User: How can an antibody grip a site where strands crowded with glutamates lie beside a loop of mostly small and hydrophobic residues? The target is a biotin/lipoyl-containing protein from Pseudonocardia, possibly a single domain of it.

Target sequence: MAELVVPRLGVSVTTVTIVEWLAEDGASVLAGDPVLTVATDKTEVEIEAVADGVLRHGAEPESDHPVGAVIGAID

Starting antibody Fv: VH: QVQLLESGAVLARPGTSVKISCKASGFTNFPPFAHWVKQRPGQGLEWIGGNYSRKGRIMYDPKFQGRVTITADTSTSTVFMELSSLRSEDTAVYYCARLHLGYFLYWGQGTLVTVSS VL: DIQMTQSPSSLSASVGDRVTITCKASQDIDEDLSWYQQKPEKAPKSLIYYADSLEDGVPSRFSGSGSGTDYTLTISSLQPEDFATYYCLQYDSSLYTFGGGTKVEIK

Co-folded model of the target and the binder:
């Protein structure tokens, strides 16, 4: 199991907002697949799967999370 | 690995329009988001604009606003850029690029657009 | 809105030389700066992000530094494959800005 975390997105960025999941909960994904879009006050970025496996959603759209927070997993 | 494949070179006349494409491959589900970068012969890189995952969110550099249109087709994972009212200074290579953590990690091979008078 | 002033516009160097390229932003960009290498007729290749973080597979002779408005790319010992044009990019704003580029040529 690999955790999906909010990555460092800039020196001043401390939180992100979940925009949308790009793959369904329970979908099979490959490492490097874009799985989630998050927003900062500056831009939007895609979070990529860190491993091959089954995606688990861990955060709801429109919710806020700090950098380093666990927002999903790949089993 | 991620591959961004752009459409082929275009020869166009002044005053016409061109529409070029950027397709992602090597992924099962690849959302059609990309940014476009212009490079005139012997010149530097210049950002044109890009689309984002939020519905309808498209940003353009103000100097291209009004002449460039970015669209996407989710079913084919393809992003398009249309540039209208072509001039000789639009002769350039047009790269598509994709964001990774806010910067451009993935790049297409470039599309040469030649505007001949 | 953010202007990026890159210098020098070109330089000549020999294999083994230390090369330094600078970018100056018109305002604080919070280290949201990346460096790219471009060879003739090729797409740019990302070298450094967050001002000082090396992309995977980039040789350790490349390094980045800086904060606020002043940023530097250094090649500690220039190799034959490093003759190319280098660009900085600020991505602190939704309106991205490249520096004007630095062409590194063989002396």
């Amino acid at each position: 199991m690999a955790e999906l975390v909010v990555p460092r997105l800039g020196v001043s960025v401390t939180t992100v907002t979940i925009v949308e999941w790009l793959a369904e909960d329970g979908a099979s994904v490959l490492a490097g697949d874009p799985v989630l879009t998050v927003a900062t006050d500056k831009t939007e970025v895609e979070i990529e799967a860190v491993a091959d496996g089954v995606l688990r959603h861990g955060a709801e759209p429109e919710s806020d999370h700090p950098v380093g927070a666990v927002i999903g997993a790949i089993d | 690995q991620v591959q961004l494949l752009e459409s082929g070179a275009v020869l166009a006349r002044p005053g016409t329009s061109v529409k070029i494409s950027c397709k992602a491959s090597g992924f099962t589900n690849f959302p059609p988001f990309a940014h476009w970068v212009k490079q005139r012969p012997g010149q530097g890189l210049e950002w044109i604009g890009g689309n984002y995952s939020r519905k309808g969110r498209i940003m353009y550099d103000p100097k291209f606003q009004g002449r460039v249109t970015i669209t996407a087709d989710t079913s084919t994972s393809t992003v398009f850029m249309e540039l209208s009212s072509l001039r000789s200074e639009d002769t350039a290579v047009y790269y598509c690029a994709r964001l990774h953590l806010g910067y451009f990690l993935y790049w297409g091979q470039g599309t040469l657009v030649t505007v001949s008078s | 809105d953010i202007q990026m002033t890159q210098s020098p516009s070109s330089l000549s160097a020999s294999v083994g030389d230390r090369v330094t390229i600078t970018c100056k932003a018109s305002q604080d960009i919070d280290e949201d700066l990346s460096w790219y290498q471009q060879k003739p007729e090729k797409a740019p290749k990302s070298l450094i992000y967050y001002a000082d973080s090396l992309e995977d597979g980039v040789p350790s002779r490349f390094s980045g530094s800086g904060s606020g408005t002043d940023y530097t790319l250094t090649i500690s010992s220039l190799q034959p494959e490093d003759f190319a044009t280098y660009y900085c990019l600020q991505y602190d704003s939704s309106l991205y800005t490249f520096g004007g580029g630095t062409k590194v040529e063989i002396k």

Advisor: It has to offer partners to the carboxylates it covers while fitting closely against the loop. Every structure and binding effect here is computed, not measured. H: and L: mark the antibody's heavy and light chains, each numbered sequentially, and residues without a prefix belong to the target. Each mutant is made from, and compared with, the best so far, called the working design.

User: What does H:H100→G do in CDR-H3?

Advisor: It underperforms in silico, so the starting design stays. The histidine hydrogen-bonds to E48, whereas glycine has no side chain to offer and may loosen the loop. The mutant has no reliable docking arrangement, so its contacts cannot be read.

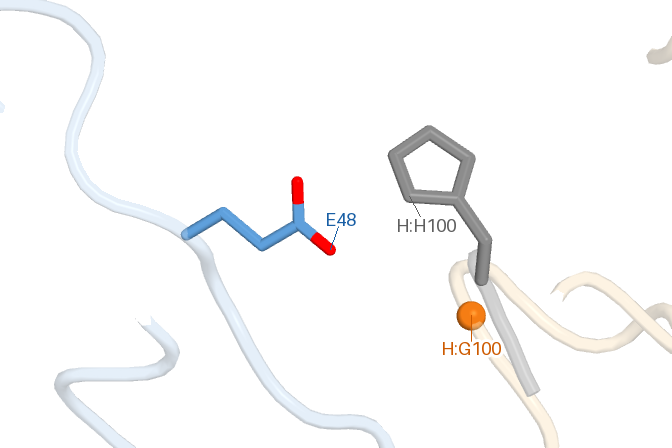
H:H100→G near E48, with the old side chain in gray, the new residue in orange and the target in blue. Dashes in these pictures mark polar contacts in a single prediction; a bond that most other predictions lack is treated as absent in the text.

User: How about H:P32→R + H:S53→D + H:R54→H, across CDR-H1 and CDR-H2?

Advisor: This mutant is predicted to stabilize the complex and becomes the working design. Where proline made no lasting contact, H:R32 forms a salt bridge with E20. H:D53 gives up serine's hydrogen bonds to T37 and E44 and rests against E44 despite their like charges. H:H54 trades arginine's salt bridge to E44 for a hydrogen bond and still lies against V19.

The pose also shifts: L:D30 gains a backbone hydrogen bond with V11, while L:D32 loses its salt bridge to K42. No single substitution can take the credit.

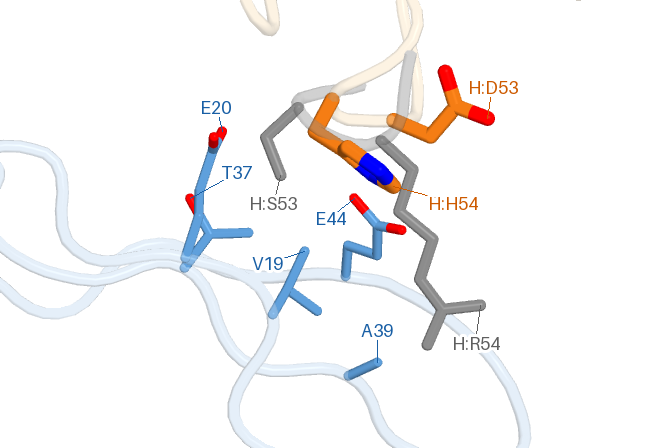
H:R54→H and H:S53→D with V19, E20, T37 and E44.

User: And L:E31→L in CDR-L1?

Advisor: Leucine is predicted to destabilize the complex and is dropped. In the working design, the glutamate pairs with R8 and leans against V11. Leucine keeps the V11 contact but has nothing polar to offer the nearby arginine.

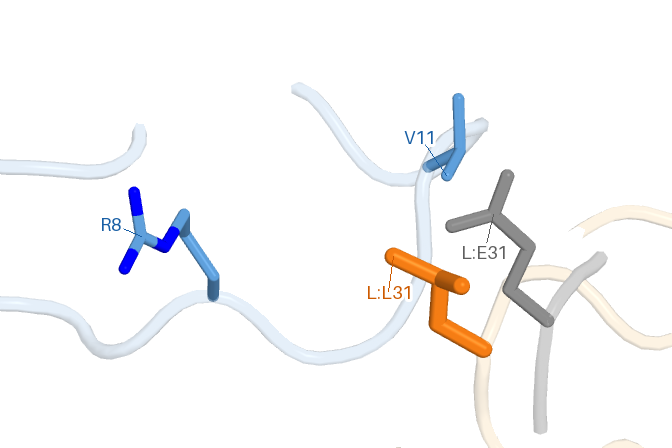
L:E31→L with R8 and V11.

User: What about L:E31→N?

Advisor: Asparagine outperforms glutamate in silico and is carried forward. It too keeps V11 and loses the salt bridge, so that bridge is dispensable. L:S53 replaces L:Y50 as a hydrogen-bond partner for R8, and H:L101 settles against P7. A small polar side chain may let this edge of the interface fit more comfortably.

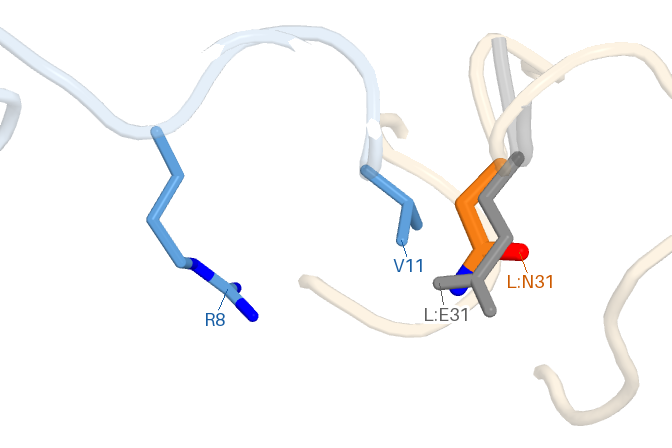
L:E31→N with R8 and V11.

User: What happens with H:D53→N?

Advisor: It is predicted to destabilize the complex strongly, so aspartate stays. Asparagine still rests against E44 and removes the like-charge pairing, which would ordinarily help. Elsewhere, H:N29 loses its hydrogen bond to E46, but the contacts do not explain so large an effect.

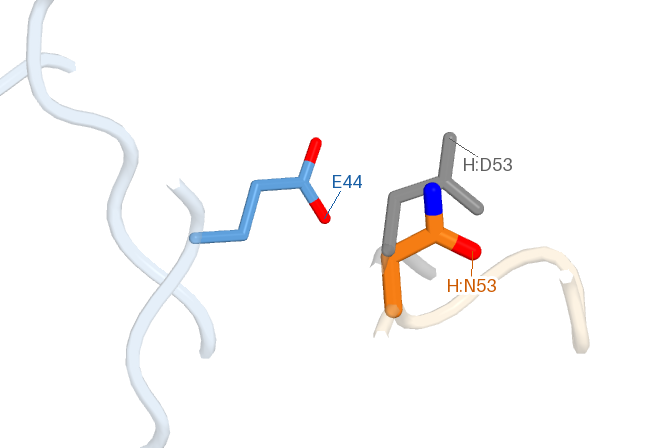
H:D53→N beside E44.

User: How does H:Y106→L fare in CDR-H3?

Advisor: It is predicted to stabilize the complex and joins the working design. Tyrosine's hydrogen bond to E48 disappears, and leucine has no lasting contact with the target. In CDR-H1, H:F27 now meets G32, while H:T28 lies against L30 and hydrogen-bonds to D33 through its backbone.

Some contacts go, including H:N29 with E46 and the L:D52 salt bridge to R8. The benefit seems indirect, perhaps because the smaller side chain lets CDR-H1 sit closer.

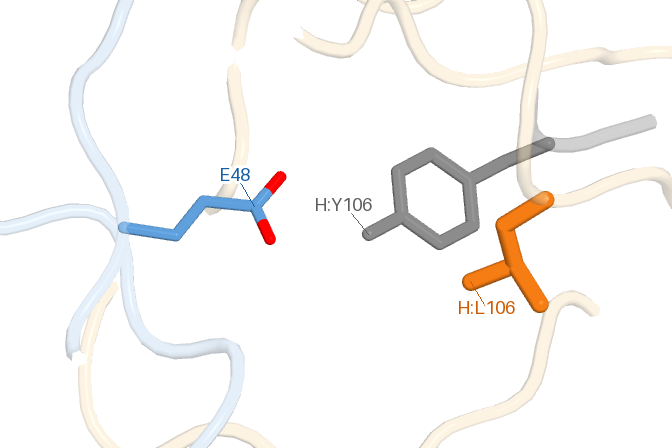
H:Y106→L near E48.

User: And H:R98→H, at the base of that loop?

Advisor: This mutant underperforms badly in silico and is discarded. Arginine forms salt bridges with E46 and E48 and hydrogen-bonds to the G32 backbone. Histidine, shorter and mostly neutral, only grazes the glutamates. The position probably needs both reach and positive charge.

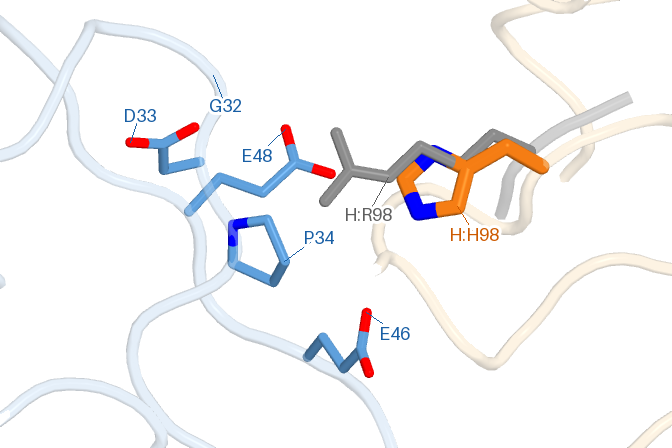
H:R98→H with G32, E46 and E48.

User: What comes of H:F27→D + H:F33→M + L:N31→Y?

Advisor: Together they are predicted to destabilize the complex severely, and none is kept. In the working design, H:F27 meets G32, H:F33 covers E44, V45 and E46, and L:N31 touches V11. The mutant cannot be placed reliably on the target. Losing the flat phenyl rings could matter, as could the added bulk near V11, but these effects cannot be separated.

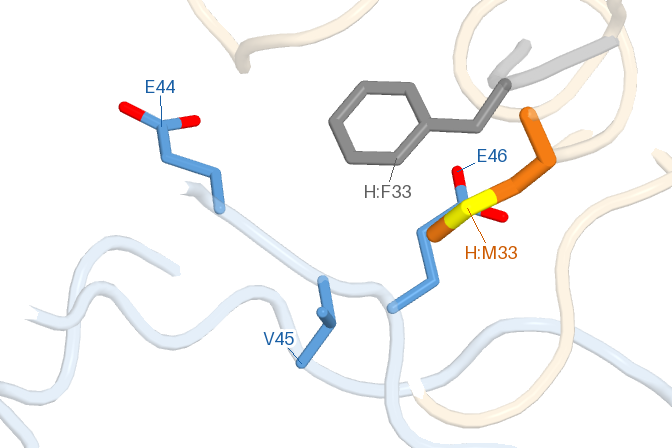
H:F33→M with E44, V45 and E46, the mutant superimposed on the earlier design's pose.

User: And H:R98→N + H:G102→I + L:N31→K?

Advisor: The combination falls far below the working design in silico. H:N98 loses arginine's salt bridges and only brushes E48. H:I102 skims L9, T43 and V45, where glycine skimmed V45, and L:K31 keeps the V11 contact. L:D32 regains K42, but L:D30 loses its hold on V11. Removing the arginine is a plausible cause, given the histidine result, though the other substitutions may contribute.

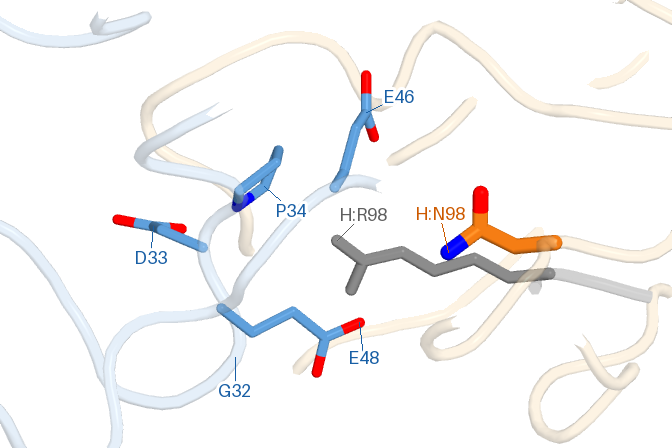
H:R98→N with G32, E46 and E48.

User: What about L:N31→M alone?

Advisor: Methionine underperforms in silico, so asparagine remains. Both touch V11, while across the interface H:R32 loses its hydrogen bond to T37. Taken with the leucine result, this suggests that a hydrophobic side chain is a poor choice here, despite the neighboring valine.

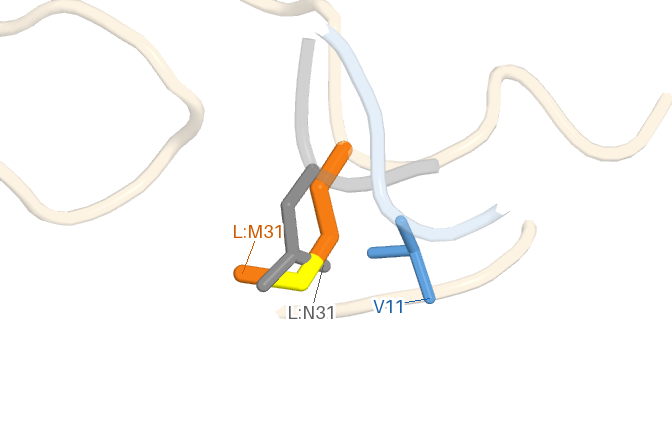
L:N31→M beside V11.

User: What does H:P31→Y do in CDR-H1?

Advisor: It is predicted to destabilize the complex greatly and is set aside. Proline only brushes P34 and E46, and tyrosine finds no lasting partner. However, H:F27 loses G32, and H:T28 loses L30 and its backbone bond to D33. Proline's rigid ring probably shapes the loop that presents these neighbors.

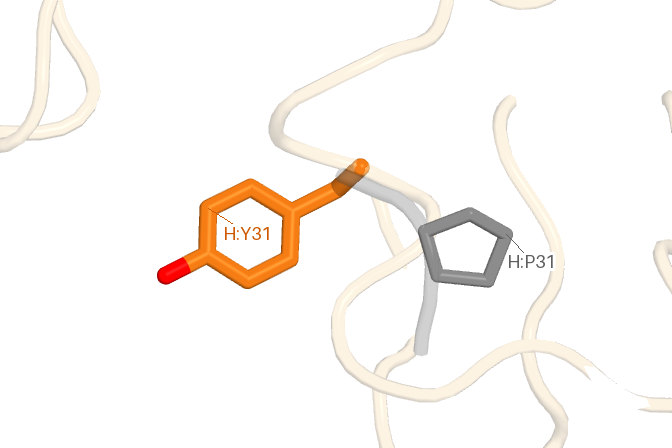
H:P31→Y, with the old binder superimposed on the new pose and no target residue near enough to draw.

User: How about H:D53→F + H:L99→I + L:D32→F?

Advisor: This set underperforms by a wide margin in silico and is not adopted. Beforehand, H:D53 rests against E44, H:L99 grazes E48, and L:D32 hydrogen-bonds to the G10 backbone. The mutant has no dependable pose. Large nonpolar rings may fit poorly where the aspartates were, but no one substitution can be blamed.

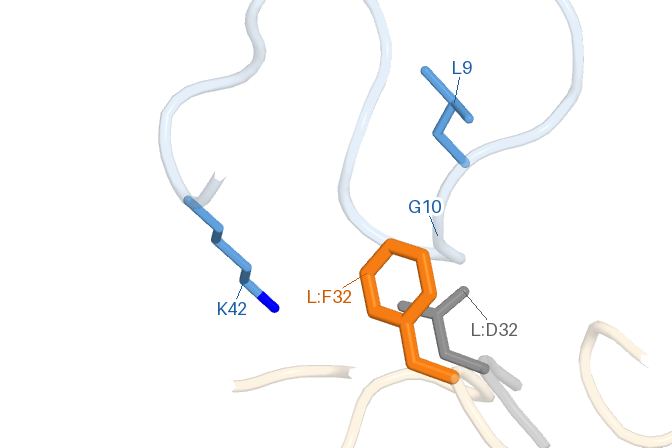
L:D32→F with L9, G10 and K42.

User: And L:D30→S in CDR-L1?

Advisor: Serine is predicted to destabilize the complex, so aspartate stays. L:D30 nestles along G10, V11 and S12, hydrogen-bonds to the V11 backbone and to both the backbone and side chain of S12, and pairs with K42. Serine makes only glancing contact. L:D32 picks up the K42 salt bridge, apparently without making up for the lost hydrogen bonds.

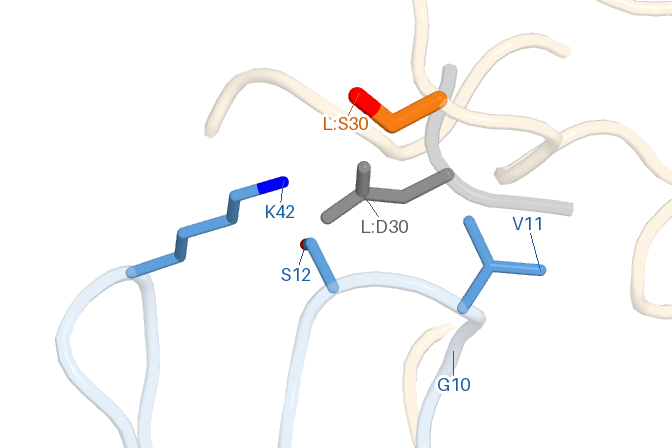
L:D30→S with G10, V11, S12 and K42.

User: What is the effect of H:D53→K?

Advisor: Lysine underperforms heavily in silico and is dropped. Although its charge complements E44, it merely skims K42, T43 and E44. Meanwhile H:F27 loses G32, H:R32 loses its bond to T37, and H:F33 loses V45. Since asparagine also fares poorly, aspartate's charge may help organize the binder's own loops, though the target contacts cannot establish that.

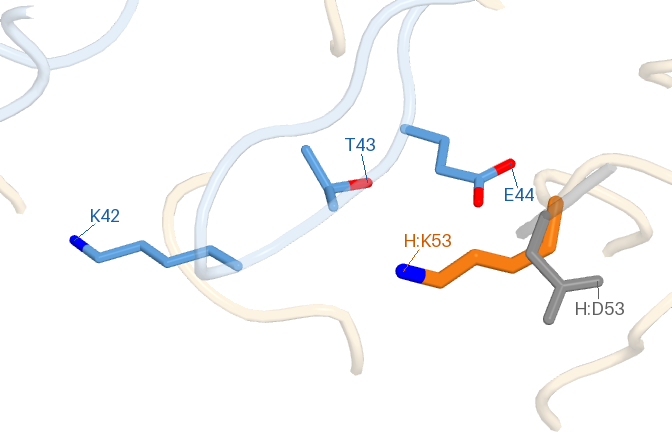
H:D53→K with K42, T43 and E44.

User: And L:D30→I?

Advisor: A large destabilization of the complex is predicted, so the working design is unchanged. Isoleucine loses aspartate's hydrogen bonds and salt bridge and only brushes S12. L:D32 again takes over K42, and H:D53 slips off E44. The penalty exceeds serine's, plausibly because a branched hydrocarbon suits this polar spot even less than a small hydroxyl.

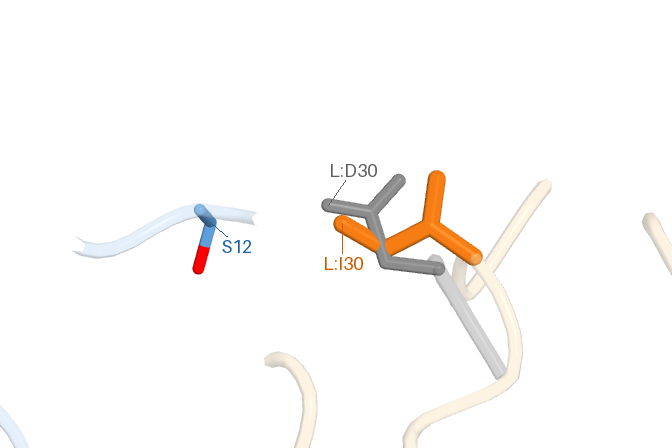
L:D30→I near S12, with the old binder superimposed on the new pose.

User: What about H:F33→K + H:H100→I + L:D32→I?

Advisor: In silico, the mutant underperforms sharply and is discarded. H:K33 hydrogen-bonds to the E44 backbone and touches E46, but loses phenylalanine's contact with V45. H:I100 still lies against E48 without histidine's hydrogen bond. L:I32 exchanges a hydrogen bond to G10 for nonpolar contact with L9 and G10.

H:L101 gains a backbone bond with E46, but H:R98 loses its salt bridge to that residue. A weaker hold on the glutamates is a possible cause, though the substitutions share responsibility in unknown proportions.

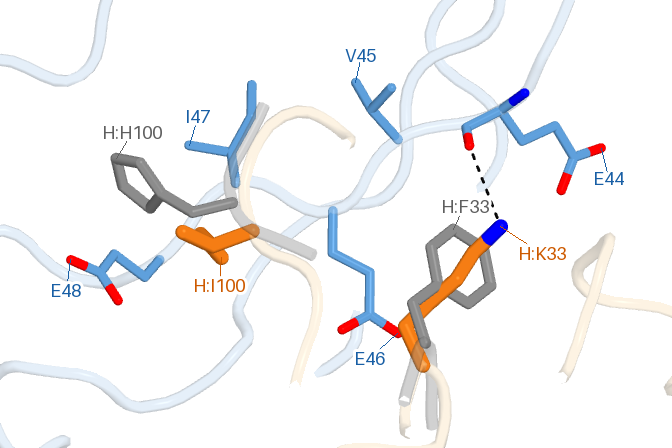
H:F33→K and H:H100→I along the strand from E44 to E48.

User: How does H:R32→Y compare?

Advisor: Tyrosine is predicted to destabilize the complex, and arginine stays. H:R32 forms salt bridges with E20 and E46 and hydrogen-bonds to T37, whereas the mutant keeps only the backbone bond to E46. H:H54 gains contacts with E20 and T37, which may cushion the loss. This single substitution supports a role for the arginine itself, probably through its charge.

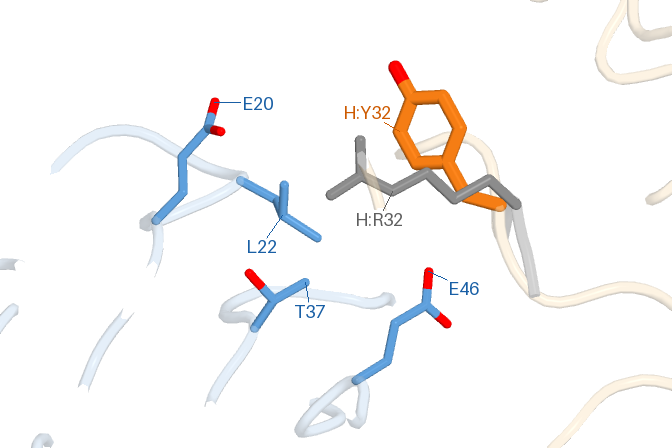
H:R32→Y with E20, T37 and E46.

User: And H:F27→L?

Advisor: Leucine underperforms markedly in silico and is not kept. Phenylalanine lies against G32, while leucine meets P34 instead. H:T28 loses L30 and its hydrogen bonds to D33, and new contacts from H:N29 to E46 and H:L101 to V45 evidently do not compensate. The flat ring may suit glycine's exposed backbone and hold CDR-H1 in place.

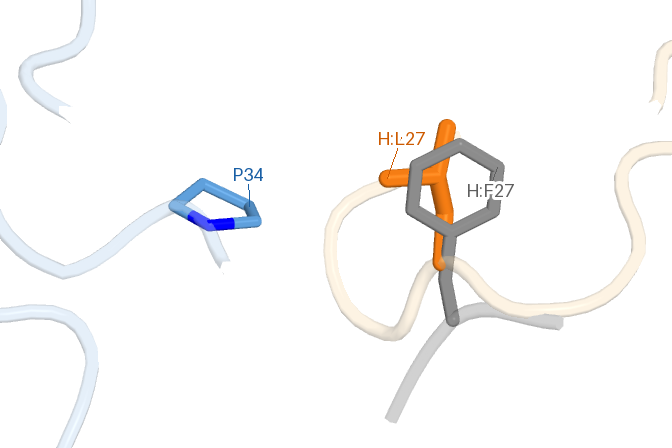
H:F27→L near P34, with the old binder superimposed on the new pose.

User: Which design comes out best, and what does this target want?

Advisor: The best carries H:P32→R + H:S53→D + H:R54→H + H:Y106→L + L:E31→N. It far outperforms the starting design in silico, and its interface is modelled with confidence.

Final sequences: VH: QVQLLESGAVLARPGTSVKISCKASGFTNFPRFAHWVKQRPGQGLEWIGGNYDHKGRIMYDPKFQGRVTITADTSTSTVFMELSSLRSEDTAVYYCARLHLGYFLLWGQGTLVTVSS VL: DIQMTQSPSSLSASVGDRVTITCKASQDIDNDLSWYQQKPEKAPKSLIYYADSLEDGVPSRFSGSGSGTDYTLTISSLQPEDFATYYCLQYDSSLYTFGGGTKVEIK

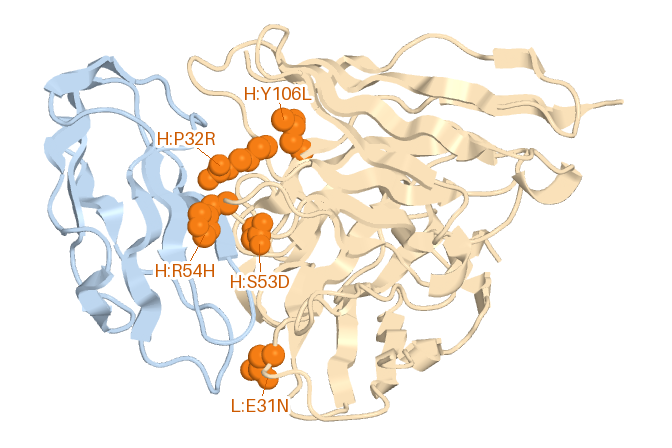
The whole final complex, with the target in pale blue, the binder in pale orange and the side chains that differ from the start as orange spheres.

On the acidic strands, the predictions favor long, positively charged side chains: H:R98 between E46 and E48, and H:R32 between E20 and E46. They also favor histidine at H:100, hydrogen-bonding to E48. H:F33 and H:H54 cover the area around E44, though neither is changed in isolation.

On the target's loops, they favor the aromatic H:F27 against G32, the rigid H:P31 nearby, and the carboxylate of L:D30 at S12 and K42. The small, polar L:N31 suits the spot beside V11, and leucine is preferred to tyrosine at H:106 even without a lasting target contact.

The predictions argue against shortening or neutralizing those arginines, placing hydrophobic side chains at L:30 or L:31, and disturbing the shape of CDR-H1. They also caution against choosing by charge alone, since beside E44 they favor aspartate at H:53 over both asparagine and lysine.